# Side-chain edits in a minibinder against a DUF2288 domain-containing protein

Target sequence (DUF2288 domain-containing protein): MTDHTSTLYAKLIGETAIIEWKALERFWAKGDLIWVAPGLDLIEVASAFAQNQSETVAKWRSDGTVVPVPVDIATSLQARDPEIWAVVVSPFILIQEKTSQMH

Starting sequence of the 83-residue minibinder: SVEVDEALVRFVDRAAEALRAADGGGEAQKPIFRALKALPRIEEDPGAYYEVLSILARYVSREDLEEIRGALDEYVEARRRAQ

This is the structural model for those sequences.
Amino acid sequence: MTDHTSTLYAKLIGETAIIEWKALERFWAKGDLIWVAPGLDLIEVASAFAQNQSETVAKWRSDGTVVPVPVDIATSLQARDPEIWAVVVSPFILIQEKTSQMH
Amino acid sequence: SVEVDEALVRFVDRAAEALRAADGGGEAQKPIFRALKALPRIEEDPGAYYEVLSILARYVSREDLEEIRGALDEYVEARRRAQ
Repeated sequence: MTDHTSTLYAKLIGETAIIEWKALERFWAKGDLIWVAPGLDLIEVASAFAQNQSETVAKWRSDGTVVPVPVDIATSLQARDPEIWAVVVSPFILIQEKTSQMH
Repeated sequence: SVEVDEALVRFVDRAAEALRAADGGGEAQKPIFRALKALPRIEEDPGAYYEVLSILARYVSREDLEEIRGALDEYVEARRRAQ
């Protein structure tokens, strides 16, 4: 792990925000939204995109865990309106639904 | 609320349109997302309103910034009415 990687993680964490689906919808229509499955680390995925780790990203795509937001997921997000983590790695916006905590 | 949601969408639409016109293909999403991150703080931090405008002012025309300001004012007012 290098200083550049640590600096990138800090930058990505600082640029991550909770965003409502209604604010994201226009970007989904443009094909800019990338869905990140629960269980993956959003910042790790964003870092791989930012570092152009093409083989890693291709593997996630083939696994179905990091993919353009499918219509069924977009419909579910719109209906449930959960909190969504979002981070920009141009030209993409990576999103992951915030996991609710059990009591 | 529906009113707040509609105002948010109009703000995002205005900002996105202005940024696309200004940049033609650059990193148009980053300024919008930085602004969106600041929006929840407007009620507790008076500087957050000006932070939103200053982020966008770096990229968009003066005319477009005035339209964005109008949309931001509607969003702020809608939030106050919803409380």

The site on the target combined helix and strand surfaces. Ile19, Ala23, Leu24, Phe27, Ala86, Val88 and Ile93 formed a nonpolar patch, bordered by charged residues including Glu20, Lys22, Arg26, Lys30 and Asp32. The binder's first helix lay along target Lys22, Ala23 and Arg26, while its second crossed the patch.

Every structure and outcome here was computed, and none was measured. Each variant was made from the best design up to that point, called the template.

## Phe33Asp

Binder Phe33, in the second helix, touched target Ile19, Leu24, Phe27, Ala86, Val88 and Ile93. With aspartate in its place, the complex was predicted to be far less stable. No reliable binding arrangement emerged, probably because a carboxylate pressed against this nonpolar surface would lose its water without gaining a partner.

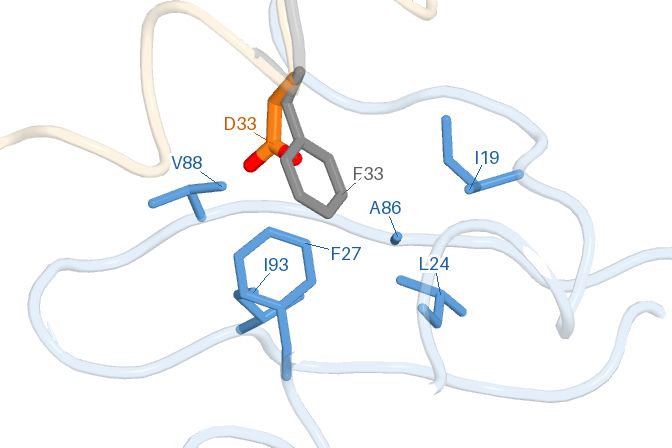
Phe33Asp is overlaid on the template's pose near target Ile19, Phe27, Val88 and Ile93, with the old side chain gray, the new one orange and target residues blue. Dashes in these pictures mark polar contacts in a single prediction; the text counts only contacts that most of the models share.

## Gln29Glu + Lys37Tyr

In the second helix, binder Gln29 rested on target Phe27, Val88 and Ile93 and hydrogen-bonded to Asp32 and the Pro91 backbone. Binder Lys37 touched target Ala17 and hydrogen-bonded to the Gly14 backbone. Judged against the template, the variant's predicted hold was far looser, and its placement was uncertain. Glutamate may have repelled target Asp32, or tyrosine may have forfeited the backbone bond.

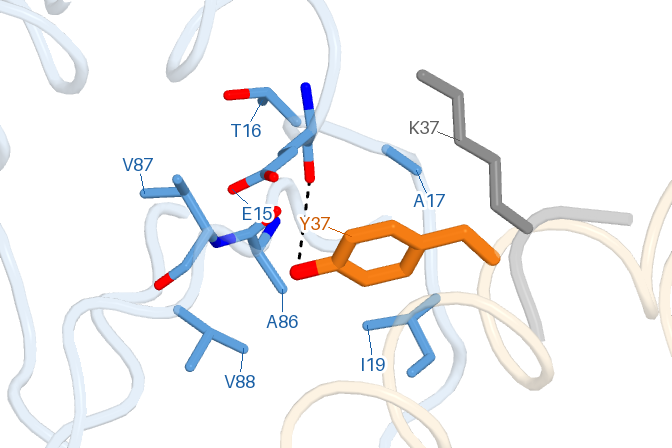
Lys37Tyr is shown with target residues including Glu15, Thr16, Ala17 and Ile19.

## Leu36Trp

Binder Leu36, also in the second helix, lay against target Ile19 and Ala23. Its replacement by tryptophan was worth a look because it greatly impaired predicted binding. The variant could not be placed with confidence, and the indole was plausibly too bulky for the space.

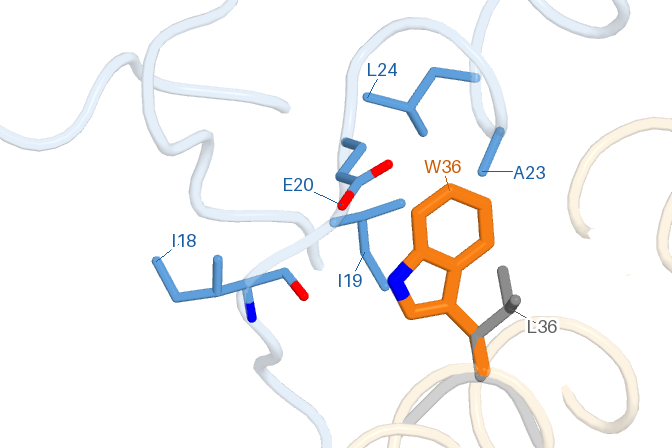
Leu36Trp is overlaid on the template's pose beside target Ile19, Ala23 and Leu24.

## Phe33Ile

This edit exchanged the binder ring that spanned the nonpolar patch for a smaller, branched hydrocarbon. Predicted binding went up sharply, and the variant became the template.

Ile33 touched only target Val88 and Ile93, while binder Lys37 gained packing against target Thr16 and a hydrogen bond to its backbone. The contacts alone did not explain so large a gain. Isoleucine, being nonpolar unlike aspartate and more compact than phenylalanine, may have let the helix settle better.

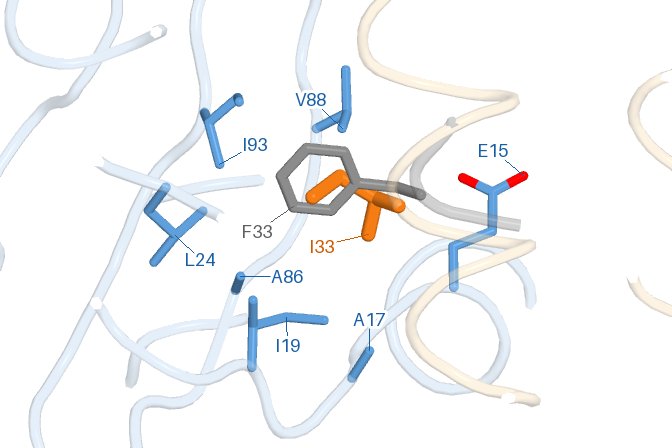
Phe33Ile is shown among target residues including Ile19, Val88 and Ile93.

## Asp5Ala

Binder Asp5, early in the first helix, touched target Lys22 and sat near the like charge of target Glu20. Once the binder acquired alanine there, the modelled complex was far less stable and had no dependable geometry. The contacts offered no clear explanation, since removing a repulsion might have been expected to help.

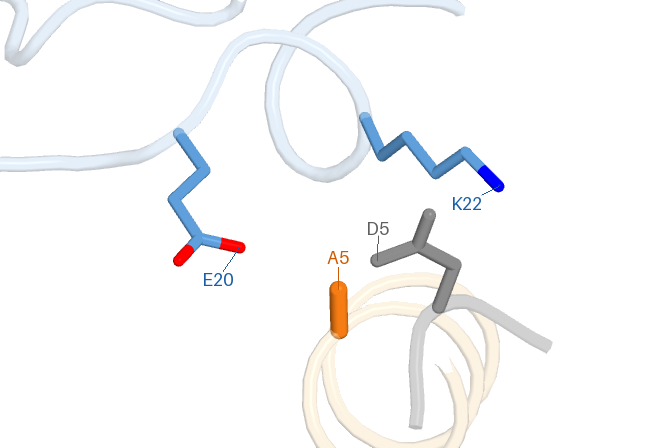
Asp5Ala is shown with target Glu20 and Lys22.

## Val12Phe + Gly26Thr + Lys30Arg

Binder Val12, in the first helix, touched target Ala23 and Arg26. In the second, binder Gly26 had no lasting contact, and binder Lys30 lay on target Val88 near the like-charged Lys11. Compared with the template, the variant was predicted to hold far more loosely. Its position was unresolved. Crowding by the new phenylalanine was one possible cause, but no edit was tested separately.

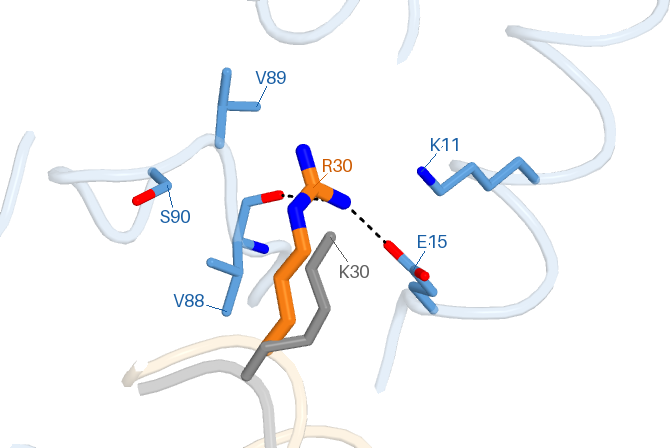
Lys30Arg is shown near target Lys11, Glu15 and Val88.

## Leu8Phe + Ile32Val

Binder Leu8, in the first helix, met target Glu20 and Ala23, and binder Ile32, in the second, met target Phe27. The pair of edits was notable for severely impairing computed binding. No trustworthy pose resulted. Added bulk at position 8, reduced packing at position 32, or both could have been responsible.

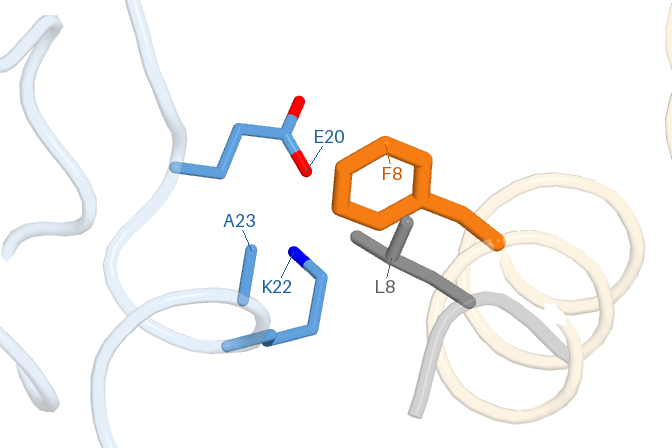
Leu8Phe, from the paired edits, is shown with target Glu20, Lys22 and Ala23.

## Arg20Val + Leu36Ala

Binder Arg20, in the first helix, faced the like charges of target Arg26 and Lys30, while binder Leu36 covered target Ile19 and Ala23. With these edits, predicted binding went down.

Val20 made no persistent contact, Ala36 reached only target Ile19, and binder Lys37 lost its packing against target Thr16. The lost packing probably outweighed any relief from charge repulsion.

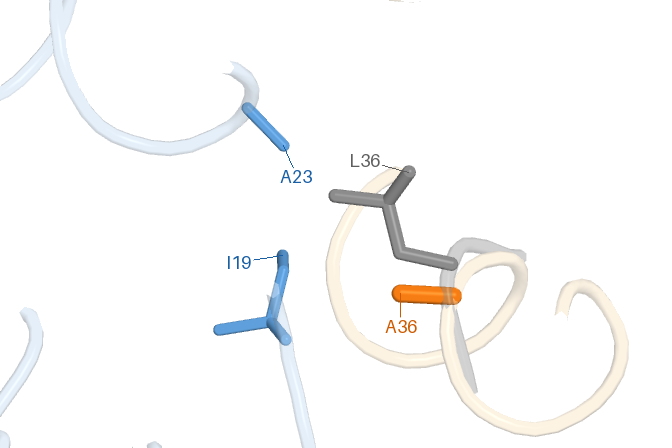
Leu36Ala is shown with target Ile19 and Ala23.

## Asp13Glu

Binder Asp13, midway along the first helix, formed a salt bridge with target Arg26. With glutamate substituted, the complex was predicted to be much less stable, and its arrangement was uncertain. Because the charge was unchanged, the extra methylene may have spoiled the geometry of the ion pair.

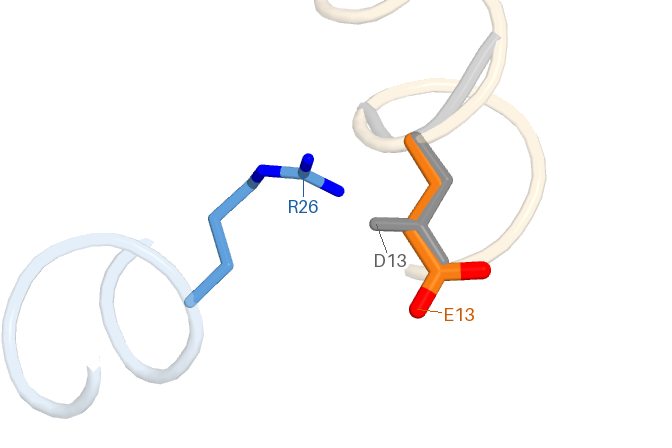
Asp13Glu is overlaid on the template's pose beside target Arg26.

## Leu36Lys

Here lysine replaced the binder leucine that contacted target Ile19 and Ala23. Against the template, the modelled hold was far looser, with no reliable placement. A charge probably suited these nonpolar neighbours poorly. Together with the tryptophan and alanine variants, this suggested a preference for a medium-sized hydrocarbon.

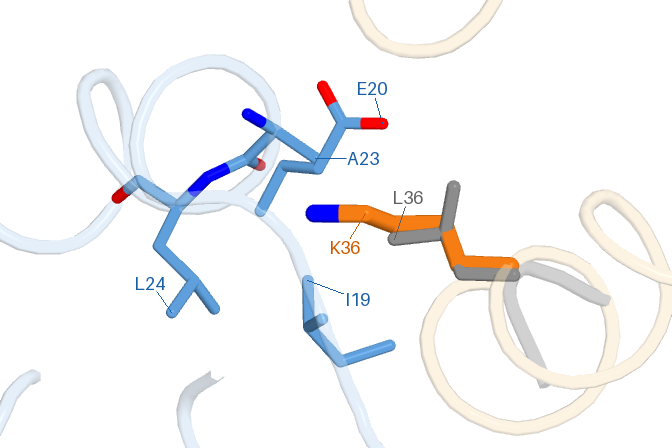
Leu36Lys is overlaid on the template's pose near target Ile19, Glu20, Ala23 and Leu24.

## Leu8Phe

Binder Leu8, which lay against target Glu20 and Ala23, was now edited alone. The edit deserved attention because it greatly weakened predicted binding by itself. The bound geometry was again doubtful. A rigid ring may not have fitted where leucine approached the target helix.

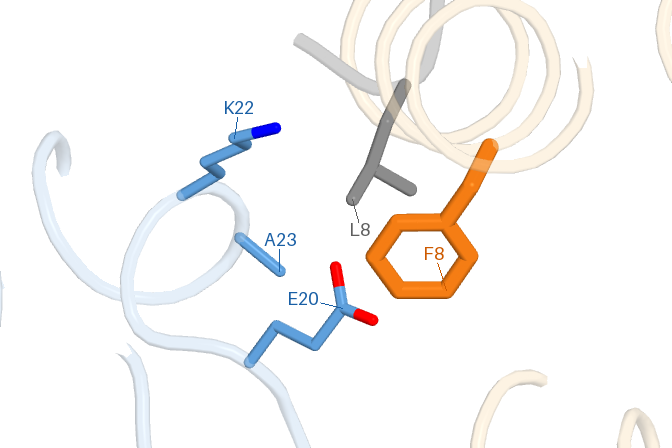
Leu8Phe alone is shown with target Glu20, Lys22 and Ala23.

## Ile32Leu

Binder Ile32, resting on target Phe27, was exchanged for its isomer. Predicted binding fell steeply. Leu32 still touched Phe27, but neighbouring binder Ile33 lost contact with target Ile93. Moving the side chain's branch point may have shifted how the helix sat on the patch.

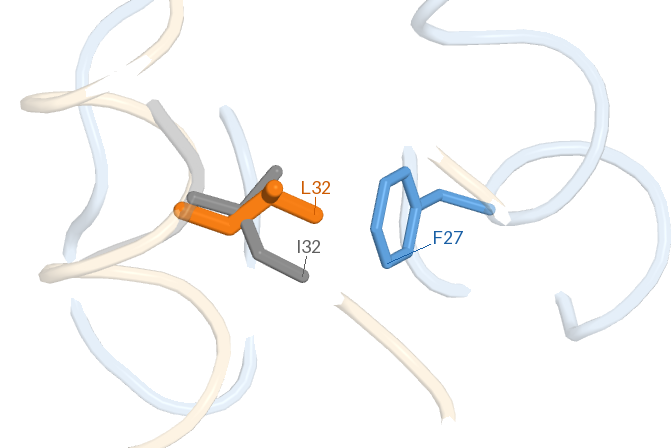
Ile32Leu is shown with target Phe27.

## Arg20Glu + Gly25Glu

Binder Arg20 stood near the positive charges of target Arg26 and Lys30, and binder Gly25, in the loop between the helices, had no regular partner. With both changed to glutamate, the complex was predicted to be more stable, and this variant became the template.

Binder Glu20 formed salt bridges with target Arg26 and Lys30, whereas Glu25 made no lasting contact. Turning repulsion into attraction was the likely reason, although the edits were not separated.

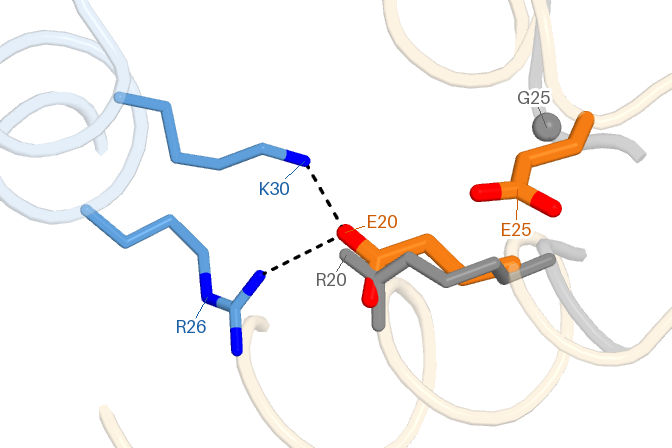
Arg20Glu + Gly25Glu is shown with target Arg26 and Lys30.

## Glu17Asp + Asp23Val + Gln29Lys

In the first helix, binder Glu17 only grazed target Arg26, and binder Asp23 had no consistent contact. Binder Gln29 lay on the nonpolar patch, hydrogen-bonded to target Asp32 and the Pro91 backbone. Judged against the template, the predicted hold was firmer, and all three edits were carried forward.

Asp17 formed a salt bridge with target Arg26, while Val23 remained unengaged. Lys29 kept the glutamine's packing and backbone bond and formed a salt bridge with target Asp32. Elsewhere, binder Glu25 paired with target Lys30, though it also neared the like-charged Asp32, and the binder's Gly26 backbone hydrogen-bonded to target Ser90. Better charge matching plausibly helped, but no single edit could be credited.

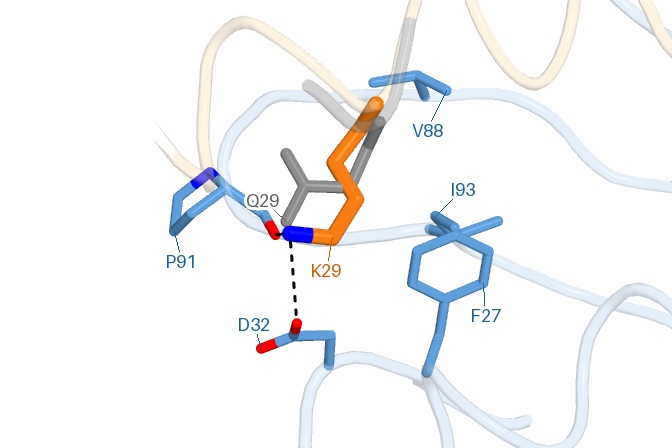
Gln29Lys is shown with target Phe27, Asp32, Val88, Pro91 and Ile93.

## Lys29Leu + Leu36Arg

Binder Lys29 bonded to target Asp32 and Pro91, and binder Leu36 sat on target Ile19 and Ala23. This combination was of interest because it greatly reduced predicted binding. No convincing pose was found. Leucine could not supply lysine's polar bonds, and arginine brought a charge to a nonpolar spot, so either may have contributed.

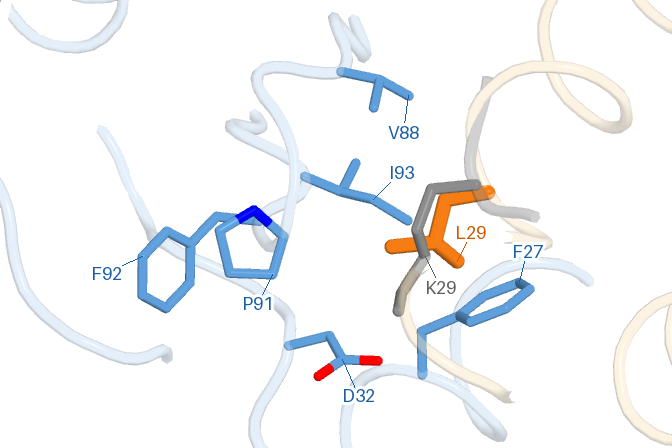
Lys29Leu is shown near target Phe27, Asp32, Pro91 and Ile93.

## Glu20Asp

Binder Glu20 bridged to target Arg26 and Lys30. When it was shortened to aspartate, predicted binding stayed about the same, and the template was retained. Asp20 kept only the bridge to Arg26. The other was perhaps dispensable because binder Glu25 also paired with target Lys30.

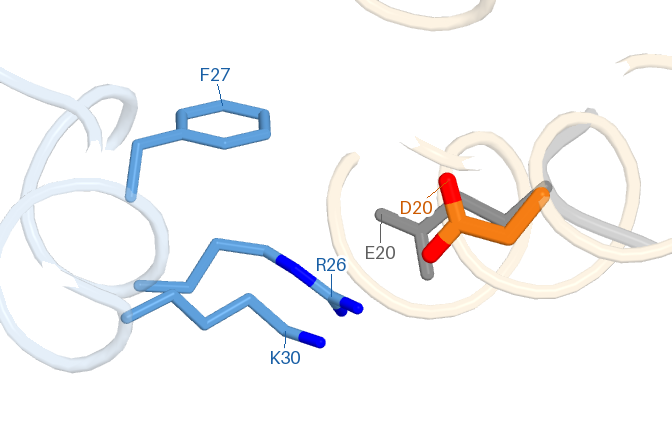
Glu20Asp is shown with target Arg26, Phe27 and Lys30.

## The final design and what the predictions favored

The best design carried Glu17Asp + Arg20Glu + Asp23Val + Gly25Glu + Gln29Lys + Phe33Ile and was predicted to bind far better than the start.

Final sequence: SVEVDEALVRFVDRAADALEAAVGEGEAKKPIIRALKALPRIEEDPGAYYEVLSILARYVSREDLEEIRGALDEYVEARRRAQ

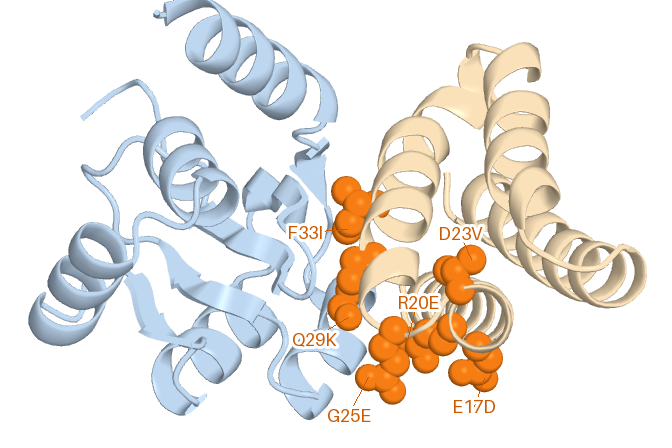
The whole final complex is shown with the target pale blue, the binder pale orange and side chains that differ from the start as orange spheres.

At the centre of the interface, the predictions favored aliphatic side chains of particular shapes: binder Leu8 and Leu36 around target Ala23, Ile32 on target Phe27, and Ile33 on target Val88 and Ile93.

At the edge, they favored complementary charges. Binder Asp13, Asp17 and either acid at position 20 faced target Arg26, binder Glu25 met target Lys30, and binder Lys29 combined nonpolar packing with a salt bridge to target Asp32. Several of these arrived in groups, leaving their individual worth uncertain. Binder Val12 and the backbone-bonding Lys37 were retained, though neither was edited alone.

The predictions argued against charges at binder positions 33 and 36 and aromatic rings at 8, 33 and 36. They also disfavored trimming Asp5 to alanine, and even the seemingly conservative Asp13Glu and Ile32Leu.